Biochemist: The target is a TraR/DksA family transcriptional regulator from Streptomyces, and the binder is a 65-residue minibinder.
Target sequence: MALNTARVGSPEERTGVHQARRRLELEREVRLAQLDALNEAEPTADGVLVSQKNTVRRALIGIDKALARLNDGVYGTCRNCAQPFHAAQLEVRPLTRYCVTCQQRTG
Starting binder, our first reference: NRRRRELIRRLRLLYRSFKRRNPGKLGSRRARRVRNLYRAISLVAEGGEVSVALEALAVFVILVS

This is the structural model for those sequences.
């Protein structure tokens, strides 16, 4: 459908997609290493450790969903209005799902 | 950027201290995990979200203790 035109971007969009993919893969590696370390430290039960595991698991889910959107050609677009995000916004928040306008509507 | 520099500085100090306290053990499985997490936090602190780096730093503190 017409909304799929954002899946194959200009050279500038392709550069941003490659940068976003690399950042998501790095964050995925950090989260996997974090989870591995938490599993080794678990015997001394601590509310902080449990909270950290849950945060890591949720982050991995979000990263995998973002990578799937990259594979489908829709990464970097708002889930509500399909407008592309600013590259700076994606640099700061690579898992962002909604543009500022749509965040205000959904909030 | 001050928060990122402070995070990186603390990370480096913690890792340096871990290495000093564990001479001869730097090839161990634990030391490998510490090194891998150190590298990953460094990369995210430079090019990713500070909140991700801070959450990972908290785990790093526990791991090197």
């Amino acid at each position: 459908m017409a909304l799929n035109t954002a899946r194959v971007g200009s050279p500038e969009e392709r550069t941003g997609v490659h940068q976003a993919r690399r950042r998501l893969e790095l964050e995925r590696e950090v989260r996997l290493a974090q989870l591995d370390a938490l599993n080794e430290a678990e015997p001394t039960a601590d509310g902080v450790l449990v909270s950290q595991k849950n945060t890591v698991r949720r982050a991995l889910i979000g990263i995998d969903k973002a990578l799937a959107r990259l594979n489908d050609g829709v990464y970097g677009t708002c889930r509500n209005c399909a407008q592309p995000f600013h590259a700076a916004q994606l640099e700061v928040r690579p898992l962002t799902r909604y543009c500022v306008t749509c965040q205000q509507r959904t909030g | 950027n001050r928060r990122r520099r402070e995070l990186i500085r603390r990370l480096r100090l913690l890792y340096r201290s871990f290495k000093r306290r564990n001479p001869g053990k730097l090839g161990s499985r634990r030391a490998r995990r510490v090194r891998n997490l150190y590298r990953a936090i460094s990369l995210v602190a430079e090019g990713g979200e500070v909140s991700v780096a801070l959450e990972a730093l908290a785990v790093f503190v526990i791991l090197v203790s």
All structures and outcomes here are computed; nothing was measured at the bench, so each effect on binding is a model's prediction. Take Arg29Gln + Leu37Glu first, both on the binder's helix 2. One removes a positive charge, the other puts a negative charge in place of a greasy side chain. What happens?

Structural biologist: The variant is inferior by the score, so the starting design remains the reference. In that reference, binder Arg29 forms a salt bridge with target Glu40, while binder Leu37 packs against target Ala33 and Gln34. The model settles on no reliable pose for the variant, so its new contacts can't be read. Losing a charge pair and placing a charge at a packed site probably both hurt, but the two effects can't be separated.

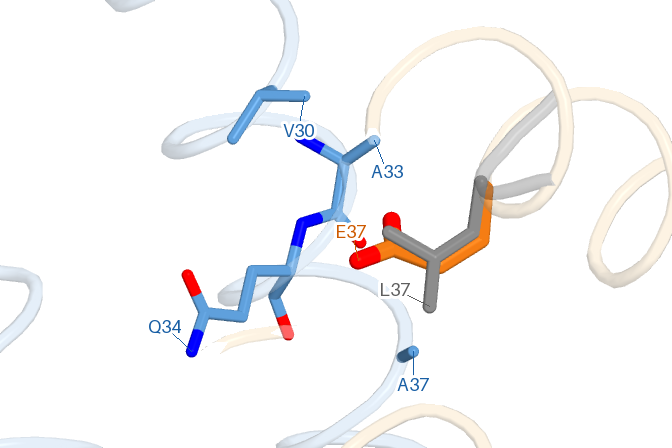
Close-up of Leu37Glu, laid onto the earlier design's pose, with target Val30, Ala33, Gln34 and Ala37; the old side chain is gray, the new one orange and the target's residues blue. These views use one predicted model apiece and draw its polar contacts as dashes; the discussion ignores those that don't recur across predictions.

Biochemist: Next, a single change on helix 3: Glu55Ile, an acid swapped for a branched hydrophobic residue.

Structural biologist: It underperforms in silico, and the reference stays. Binder Glu55 makes a salt bridge with target Arg31. Isoleucine has no charge to offer that arginine, which likely explains the drop, though the variant's own pose is too uncertain to show what replaces the contact.

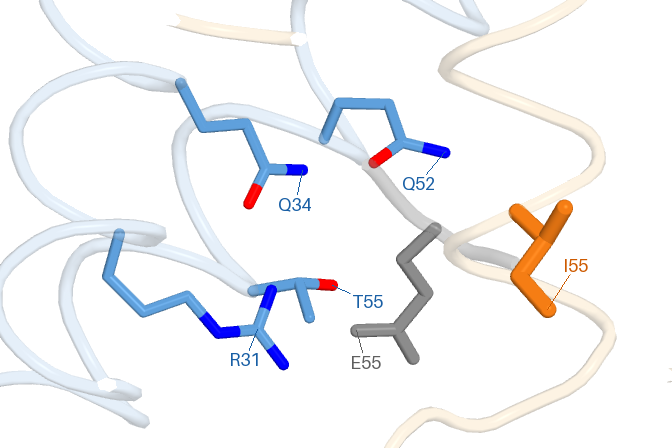
Close-up of Glu55Ile, laid onto the earlier design's pose, with target Arg31, Gln34, Gln52 and Thr55.

Biochemist: Now Arg30Lys + Leu43Arg, back on helix 2. The first keeps the positive charge; the second trades a hydrophobic side chain for a positive one.

Structural biologist: Predicted binding is stronger, and this variant becomes the reference. Binder Leu43 had only a slight contact with target Leu26, whereas Arg43 forms a salt bridge with target Glu29. Lys30 gains a marginal contact with target Glu40. Elsewhere, Arg33 loses its salt bridges to target Asp36 and Glu40 but still packs there. The new charge pair at 43 is the likeliest source of the gain, though the changes were not tested apart.

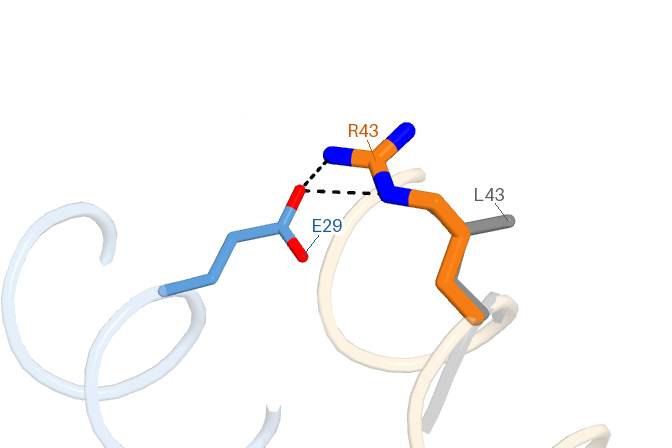
Close-up of Leu43Arg, the old binder laid onto the new pose, with target Glu29.

Biochemist: With that as the reference, consider Leu37Gln + Glu49Gln. Position 37 becomes polar but uncharged, and Glu49, in the loop before helix 3, loses its charge.

Structural biologist: The variant is predicted to impair binding, so it is not carried forward. Leu37 packs on target Ala33 and Gln34, and Glu49 both touches and pairs with target Arg23. Glutamine is more polar than leucine and, unlike glutamate, carries no charge, so either change could cost something. Without a dependable pose, the share of each is unknown.

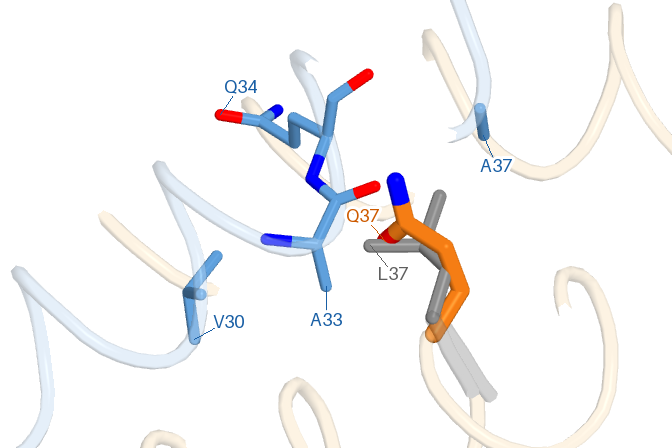
Close-up of Leu37Gln, with target Val30, Ala33, Gln34 and Ala37.

Biochemist: And Arg33Gln + Ala56Leu? That is a charge removed on helix 2 and a larger hydrophobic side chain on helix 3.

Structural biologist: This one is far inferior by the score, and the reference is unchanged. Binder Arg33 lies against target Asp36, Ala37 and Glu40, two of them acidic, and the small Ala56 sits on target Gln34. Glutamine gives up the positive charge that suits those acids, while leucine may be too bulky for its site. The model gives no trustworthy pose to decide between them.

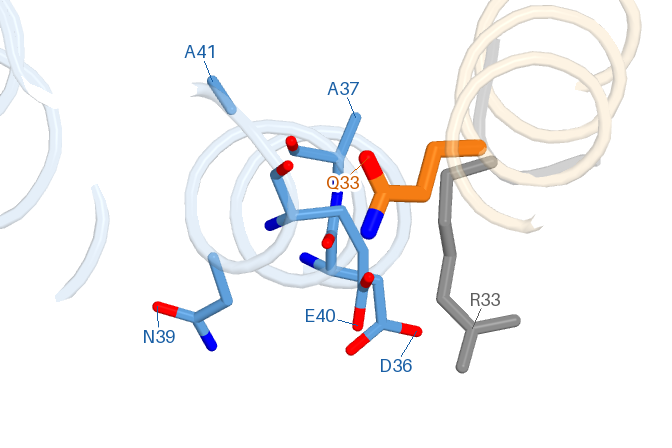
Close-up of Arg33Gln, laid onto the earlier design's pose, with target Asp36, Ala37, Asn39, Glu40 and Ala41.

Biochemist: Arg29Ser + Leu37Asp revisits two helix 2 positions, with a short polar residue at one and an acid at the other.

Structural biologist: Predicted binding is much weaker, and the reference holds. Arg29 pairs with target Glu40, and serine is too short and uncharged to do the same. Aspartate at 37 would set a charge where leucine packs on target Ala33 and Gln34. Both losses fit the result, but again the pose is unreliable and the blame stays shared.

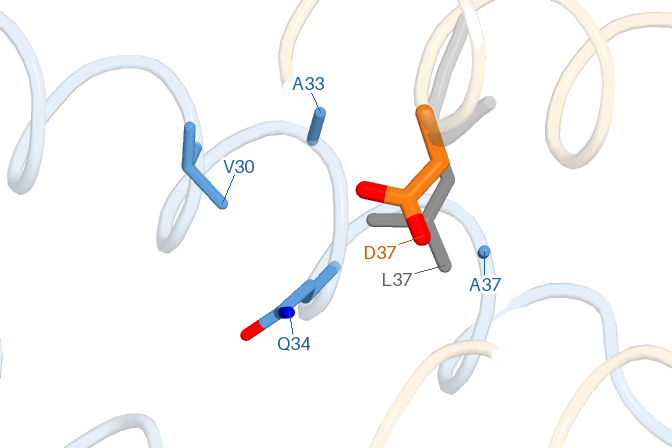
Close-up of Leu37Asp, with target Val30, Ala33, Gln34 and Ala37.

Biochemist: Glu49Met alone, then. The loop residue swaps its negative charge for a long, flexible hydrophobic chain.

Structural biologist: It outperforms the reference in silico and takes its place. The salt bridge from Glu49 to target Arg23 disappears, yet Met49 packs across target Arg23, Leu26 and Glu27. Broader packing seems to outweigh the lost charge pair here, and since this is the only change, the gain belongs to it.

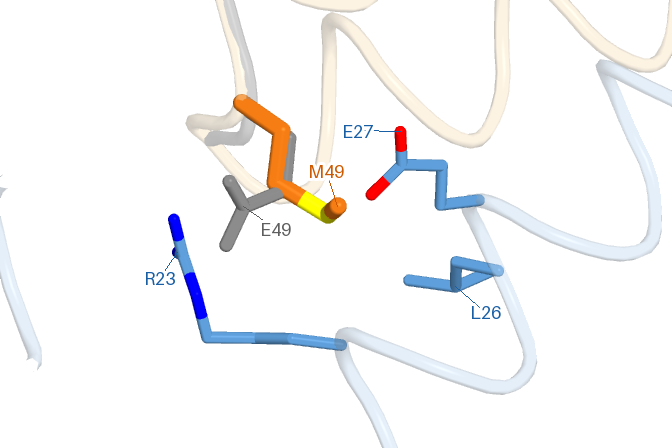
Close-up of Glu49Met, with target Arg23, Leu26 and Glu27.

Biochemist: Gly47Ala + Ala56Val makes two small side chains slightly larger, one at the end of helix 2 and one on helix 3.

Structural biologist: The variant is superior by the score and becomes the reference. Val56 keeps the contact with target Gln34 and adds target Val30, while Ala47 grazes target Arg23 and Leu26 where glycine had no lasting contact. A little more hydrophobic surface on both sites plausibly helps, in proportions we can't assign.

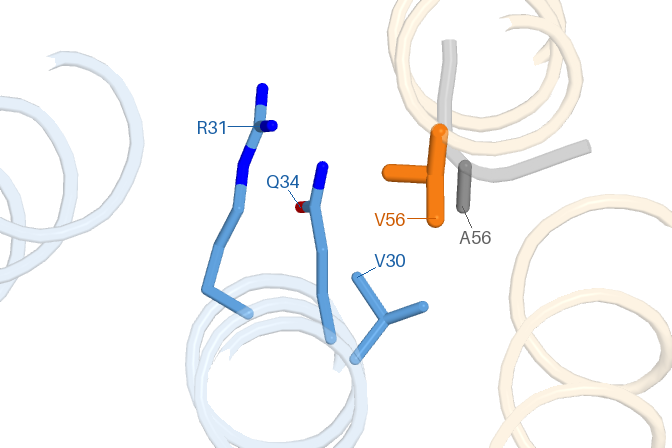
Close-up of Ala56Val, with target Val30, Arg31 and Gln34.

Biochemist: Glu6Ala + Ile62Leu pairs a helix 1 acid turned to alanine with a subtle reshaping on helix 3.

Structural biologist: Predicted binding is weaker, so the reference stays put. Position 6 has no steady target contact before or after. Ile62 lightly touches target Val48 and Leu49, and Leu62 loses even that. The lost contact may matter, but it was slight, and the contacts don't fully account for the result.

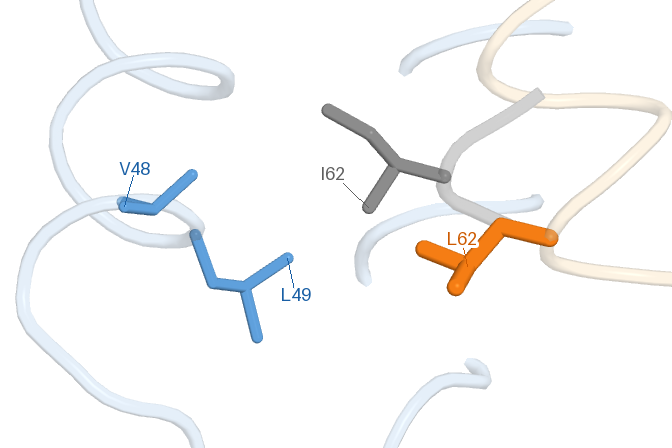
Close-up of Ile62Leu, with target Val48 and Leu49.

Biochemist: What about Asn1Ser, at the very start of the chain?

Structural biologist: Its score is about level with the reference, which is kept. Neither residue makes a steady contact with the target, so a neutral prediction is unsurprising.

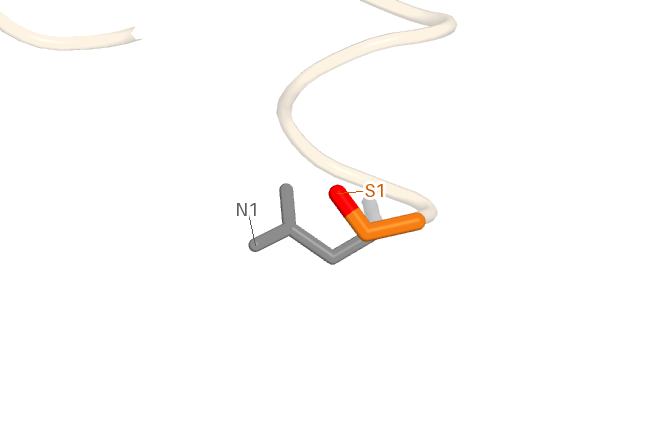
Close-up of Asn1Ser, with no target residue near enough to be drawn.

Biochemist: Arg29Lys + Ile62Leu keeps the positive charge at 29 and brings back leucine at 62.

Structural biologist: It is inferior by the score, and the reference does not change. Lys29 has no steady contact with target Glu40, although Arg29 both packs on and pairs with it. Arg33 regains salt bridges to target Asp36 and Glu40, but packing by Leu37 on target Gln34 and by Leu63 on target Ala37 is lost. So a matching charge alone may not suffice at 29, with the caveat that Ile62 changed too.

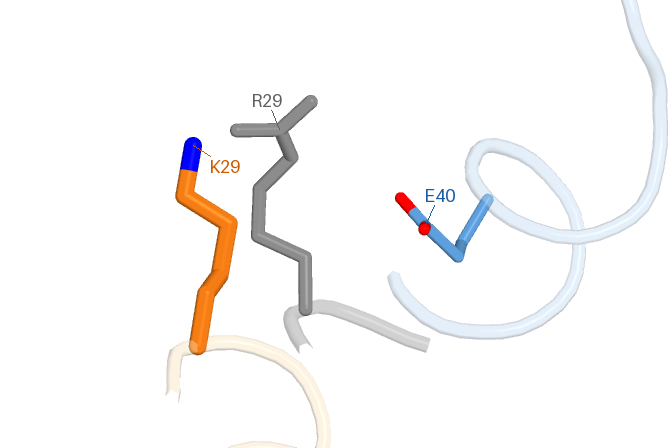
Close-up of Arg29Lys, with target Glu40.

Biochemist: Ala40Ile + Val56Tyr puts more bulk on helix 2 and an aromatic ring on helix 3.

Structural biologist: Predicted binding falls sharply, and the variant is set aside. Ile40 touches target Glu29 as well as Val30, and Tyr56 trades target Gln34 for Arg31. Meanwhile, Val44 loses target Val30 and Met49 loses target Leu26. The added bulk may disturb neighbouring packing, though which change does so is unresolved.

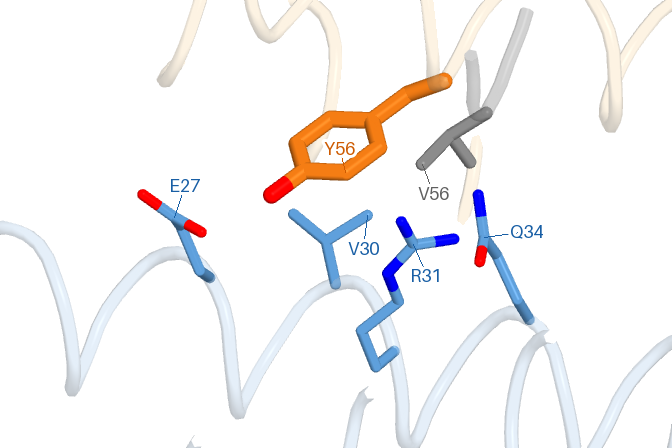
Close-up of Val56Tyr, with target Glu27, Val30, Arg31 and Gln34.

Biochemist: Arg43Val + Ile62Val replaces the arginine on helix 2 with a hydrophobic residue and trims helix 3.

Structural biologist: The variant underperforms in silico, leaving the reference as it was. Arg43's salt bridge with target Glu29 gives way to a faint contact between Val43 and target Leu26, and Val62 loses the light touch on target Val48 and Leu49. The missing charge pair is the more substantial loss, so it is the likelier cause.

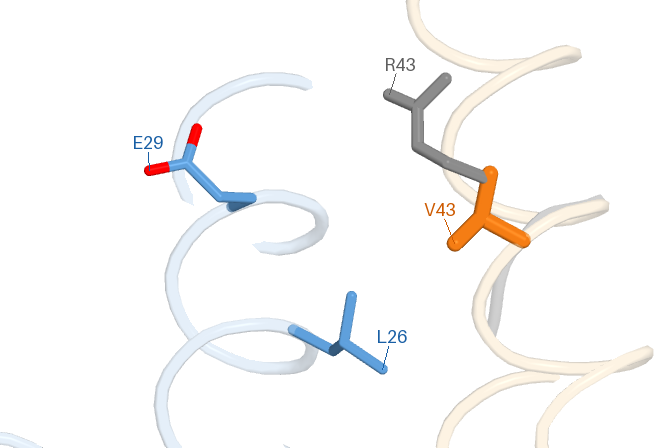
Close-up of Arg43Val, with target Leu26 and Glu29.

Biochemist: Met49Glu + Val56Ala restores the earlier residues at both positions, while keeping Ala47.

Structural biologist: It is predicted to impair binding, and the reference stands. Glu49 recovers the salt bridge with target Arg23 but drops target Leu26 and Glu27; Ala56 keeps target Gln34 and loses Val30. Less hydrophobic packing fits the decline, in line with the gains seen when these residues first went in.

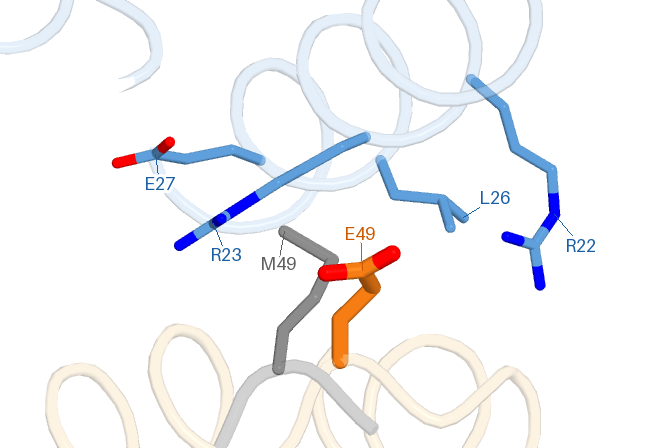
Close-up of Met49Glu, with target Arg22, Arg23, Leu26 and Glu27.

Biochemist: Leu37Phe + Val44Lys, both on helix 2: an aromatic for an aliphatic, and a charge for a hydrophobic.

Structural biologist: The variant is far inferior by the score, so nothing is carried forward. Leu37 packs on target Ala33 and Gln34, and Val44 on target Leu26 and Val30. A charged lysine suits that hydrophobic pair poorly, and phenylalanine may be too large at 37. The pose is not dependable enough to apportion the damage.

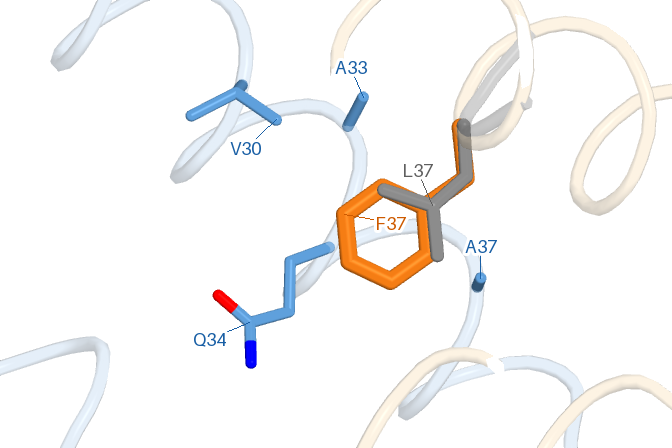
Close-up of Leu37Phe, laid onto the earlier design's pose, with target Val30, Ala33, Gln34 and Ala37.

Biochemist: Arg29His + Leu37Ala shortens both of those helix 2 side chains. Does alanine, being nonpolar, serve at 37?

Structural biologist: Predicted binding is much weaker, and the reference remains. His29 has no steady target contact, so the pairing with target Glu40 is gone, and Ala37 only skims target Ala33. Arg33 does gain salt bridges to target Asp36 and Glu40, evidently without compensating. Alanine probably lacks the size to fill leucine's place, but the histidine change clouds that reading.

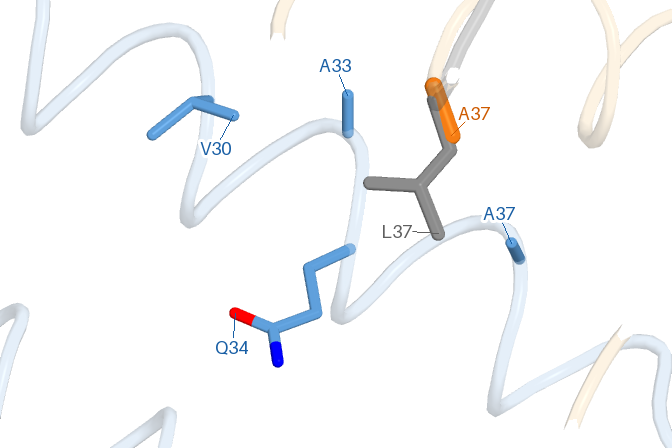
Close-up of Leu37Ala, with target Val30, Ala33, Gln34 and Ala37.

Biochemist: In the loop, Gly48Glu + Met49Ile adds an acid beside a branched hydrophobic residue.

Structural biologist: This variant is predicted to bind far worse, and the reference is retained. Glu48 packs on target Arg23 but lies near target Glu91, a like charge. Ile49 makes no steady contact, losing all that Met49 had. The binder also adopts a different pose, so the drop can't be pinned on either residue.

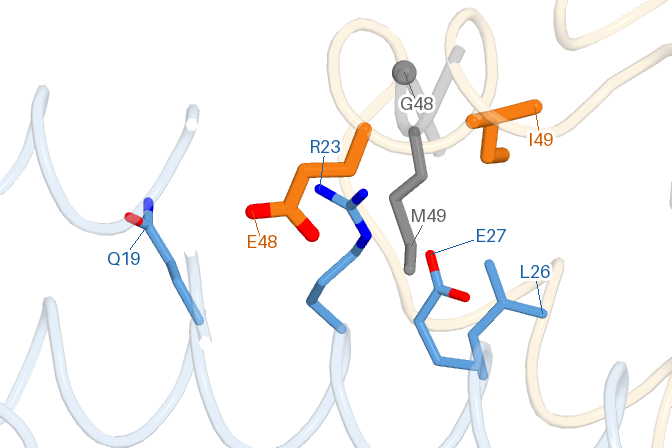
Close-up of Met49Ile and Gly48Glu, with target Gln19, Arg23, Leu26 and Glu27.

Biochemist: Val34Ala + Leu54Ala trims two hydrophobic side chains, on helix 2 and helix 3, neither of which has a steady contact with the target.

Structural biologist: It is superior by the score and becomes the reference. The new alanines don't touch the target either, so any effect must be indirect. Lys30 and Leu63 now pack on target Glu40 and Arg33 forms a salt bridge with it, while some packing by Arg29, Arg33 and Leu37 is lost. These shifts accompany the gain but don't establish its cause.

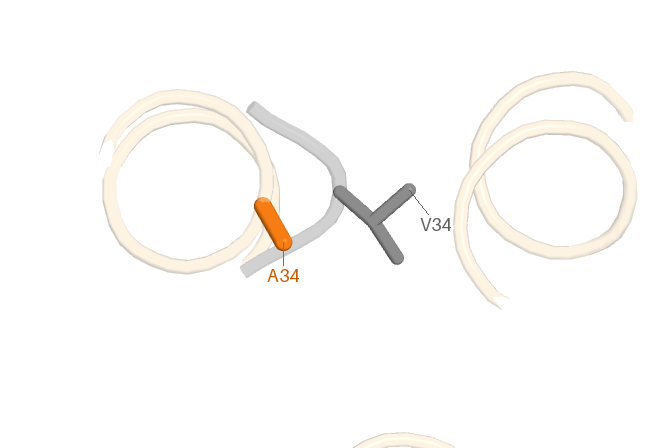
Close-up of Val34Ala, with no target residue near enough to be drawn.

Biochemist: Asn36Phe, a single change on helix 2, replaces a modest polar side chain with a large aromatic one.

Structural biologist: It strongly underperforms in silico, and the reference is kept. Asn36 only brushes target Ala33; Phe36 packs on target Ala33 and Glu29. Yet Lys30 loses target Glu40, Met49 loses Leu26 and Leu63 loses Ala37. The ring's bulk probably gains local contact at the expense of packing elsewhere.

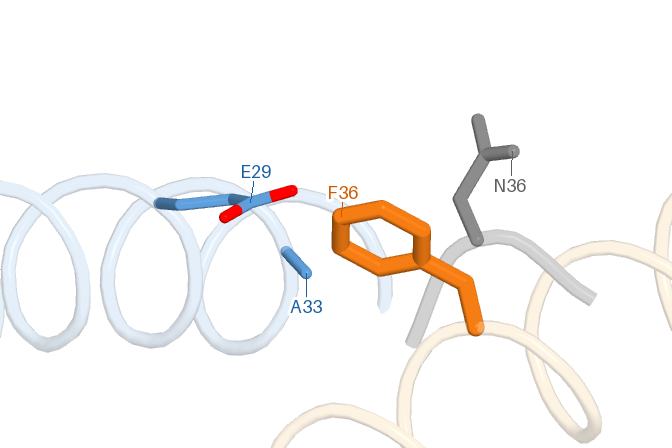
Close-up of Asn36Phe, with target Glu29 and Ala33.

Biochemist: So which design comes out best overall?

Structural biologist: The variant with Val34Ala + Leu54Ala, which also carries Arg30Lys, Leu43Arg, Gly47Ala, Glu49Met and Ala56Val. It is far superior to the starting design by the score, and its modelled interface is confident.
Best binder: NRRRRELIRRLRLLYRSFKRRNPGKLGSRKARRARNLYRAISRVAEAGMVSVAAEVLAVFVILVS

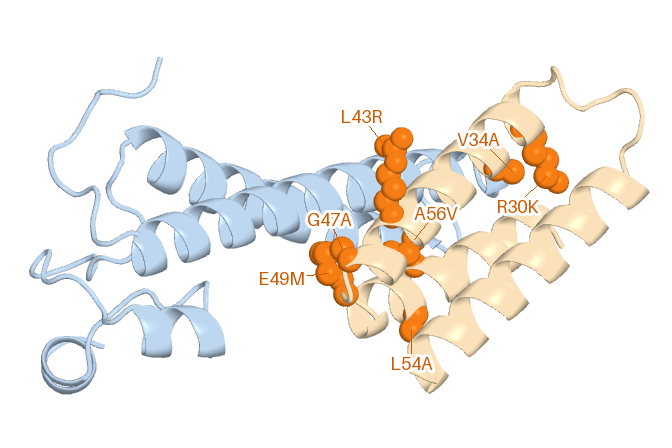
The whole final complex, target pale blue and binder pale orange, with the side chains that differ from the start as orange spheres.

Biochemist: What, then, does this target want from a binder?

Structural biologist: The predictions favor a hydrophobic strip framed by matched charges. On helix 2, Arg29 and Arg33 face target acids, chiefly Glu40, and Arg43 pairs with target Glu29. Every replacement tried at 29, lysine included, scores worse, though always alongside another change. On helix 3, Glu55 answers target Arg31, and its loss alone weakens predicted binding.

Between these charges, Leu37 appears to need its size and greasiness: acids, glutamine, alanine and phenylalanine all accompany poorer scores, never in isolation. Val44 and Val56 suit the hydrophobic patch around target Val30; at 56, alanine, leucine and tyrosine all appear in weaker variants, again with partners. At 49, a long, flexible methionine is favored over glutamate, a gain isolated by a single change.

What to avoid is charge within the packed strip, lost charge pairs at its edges, and bulk added merely to gain contact. Asn36Phe shows that last risk on its own. Val34Ala + Leu54Ala adds a caution: residues away from the interface can matter too, for reasons the contacts don't reveal.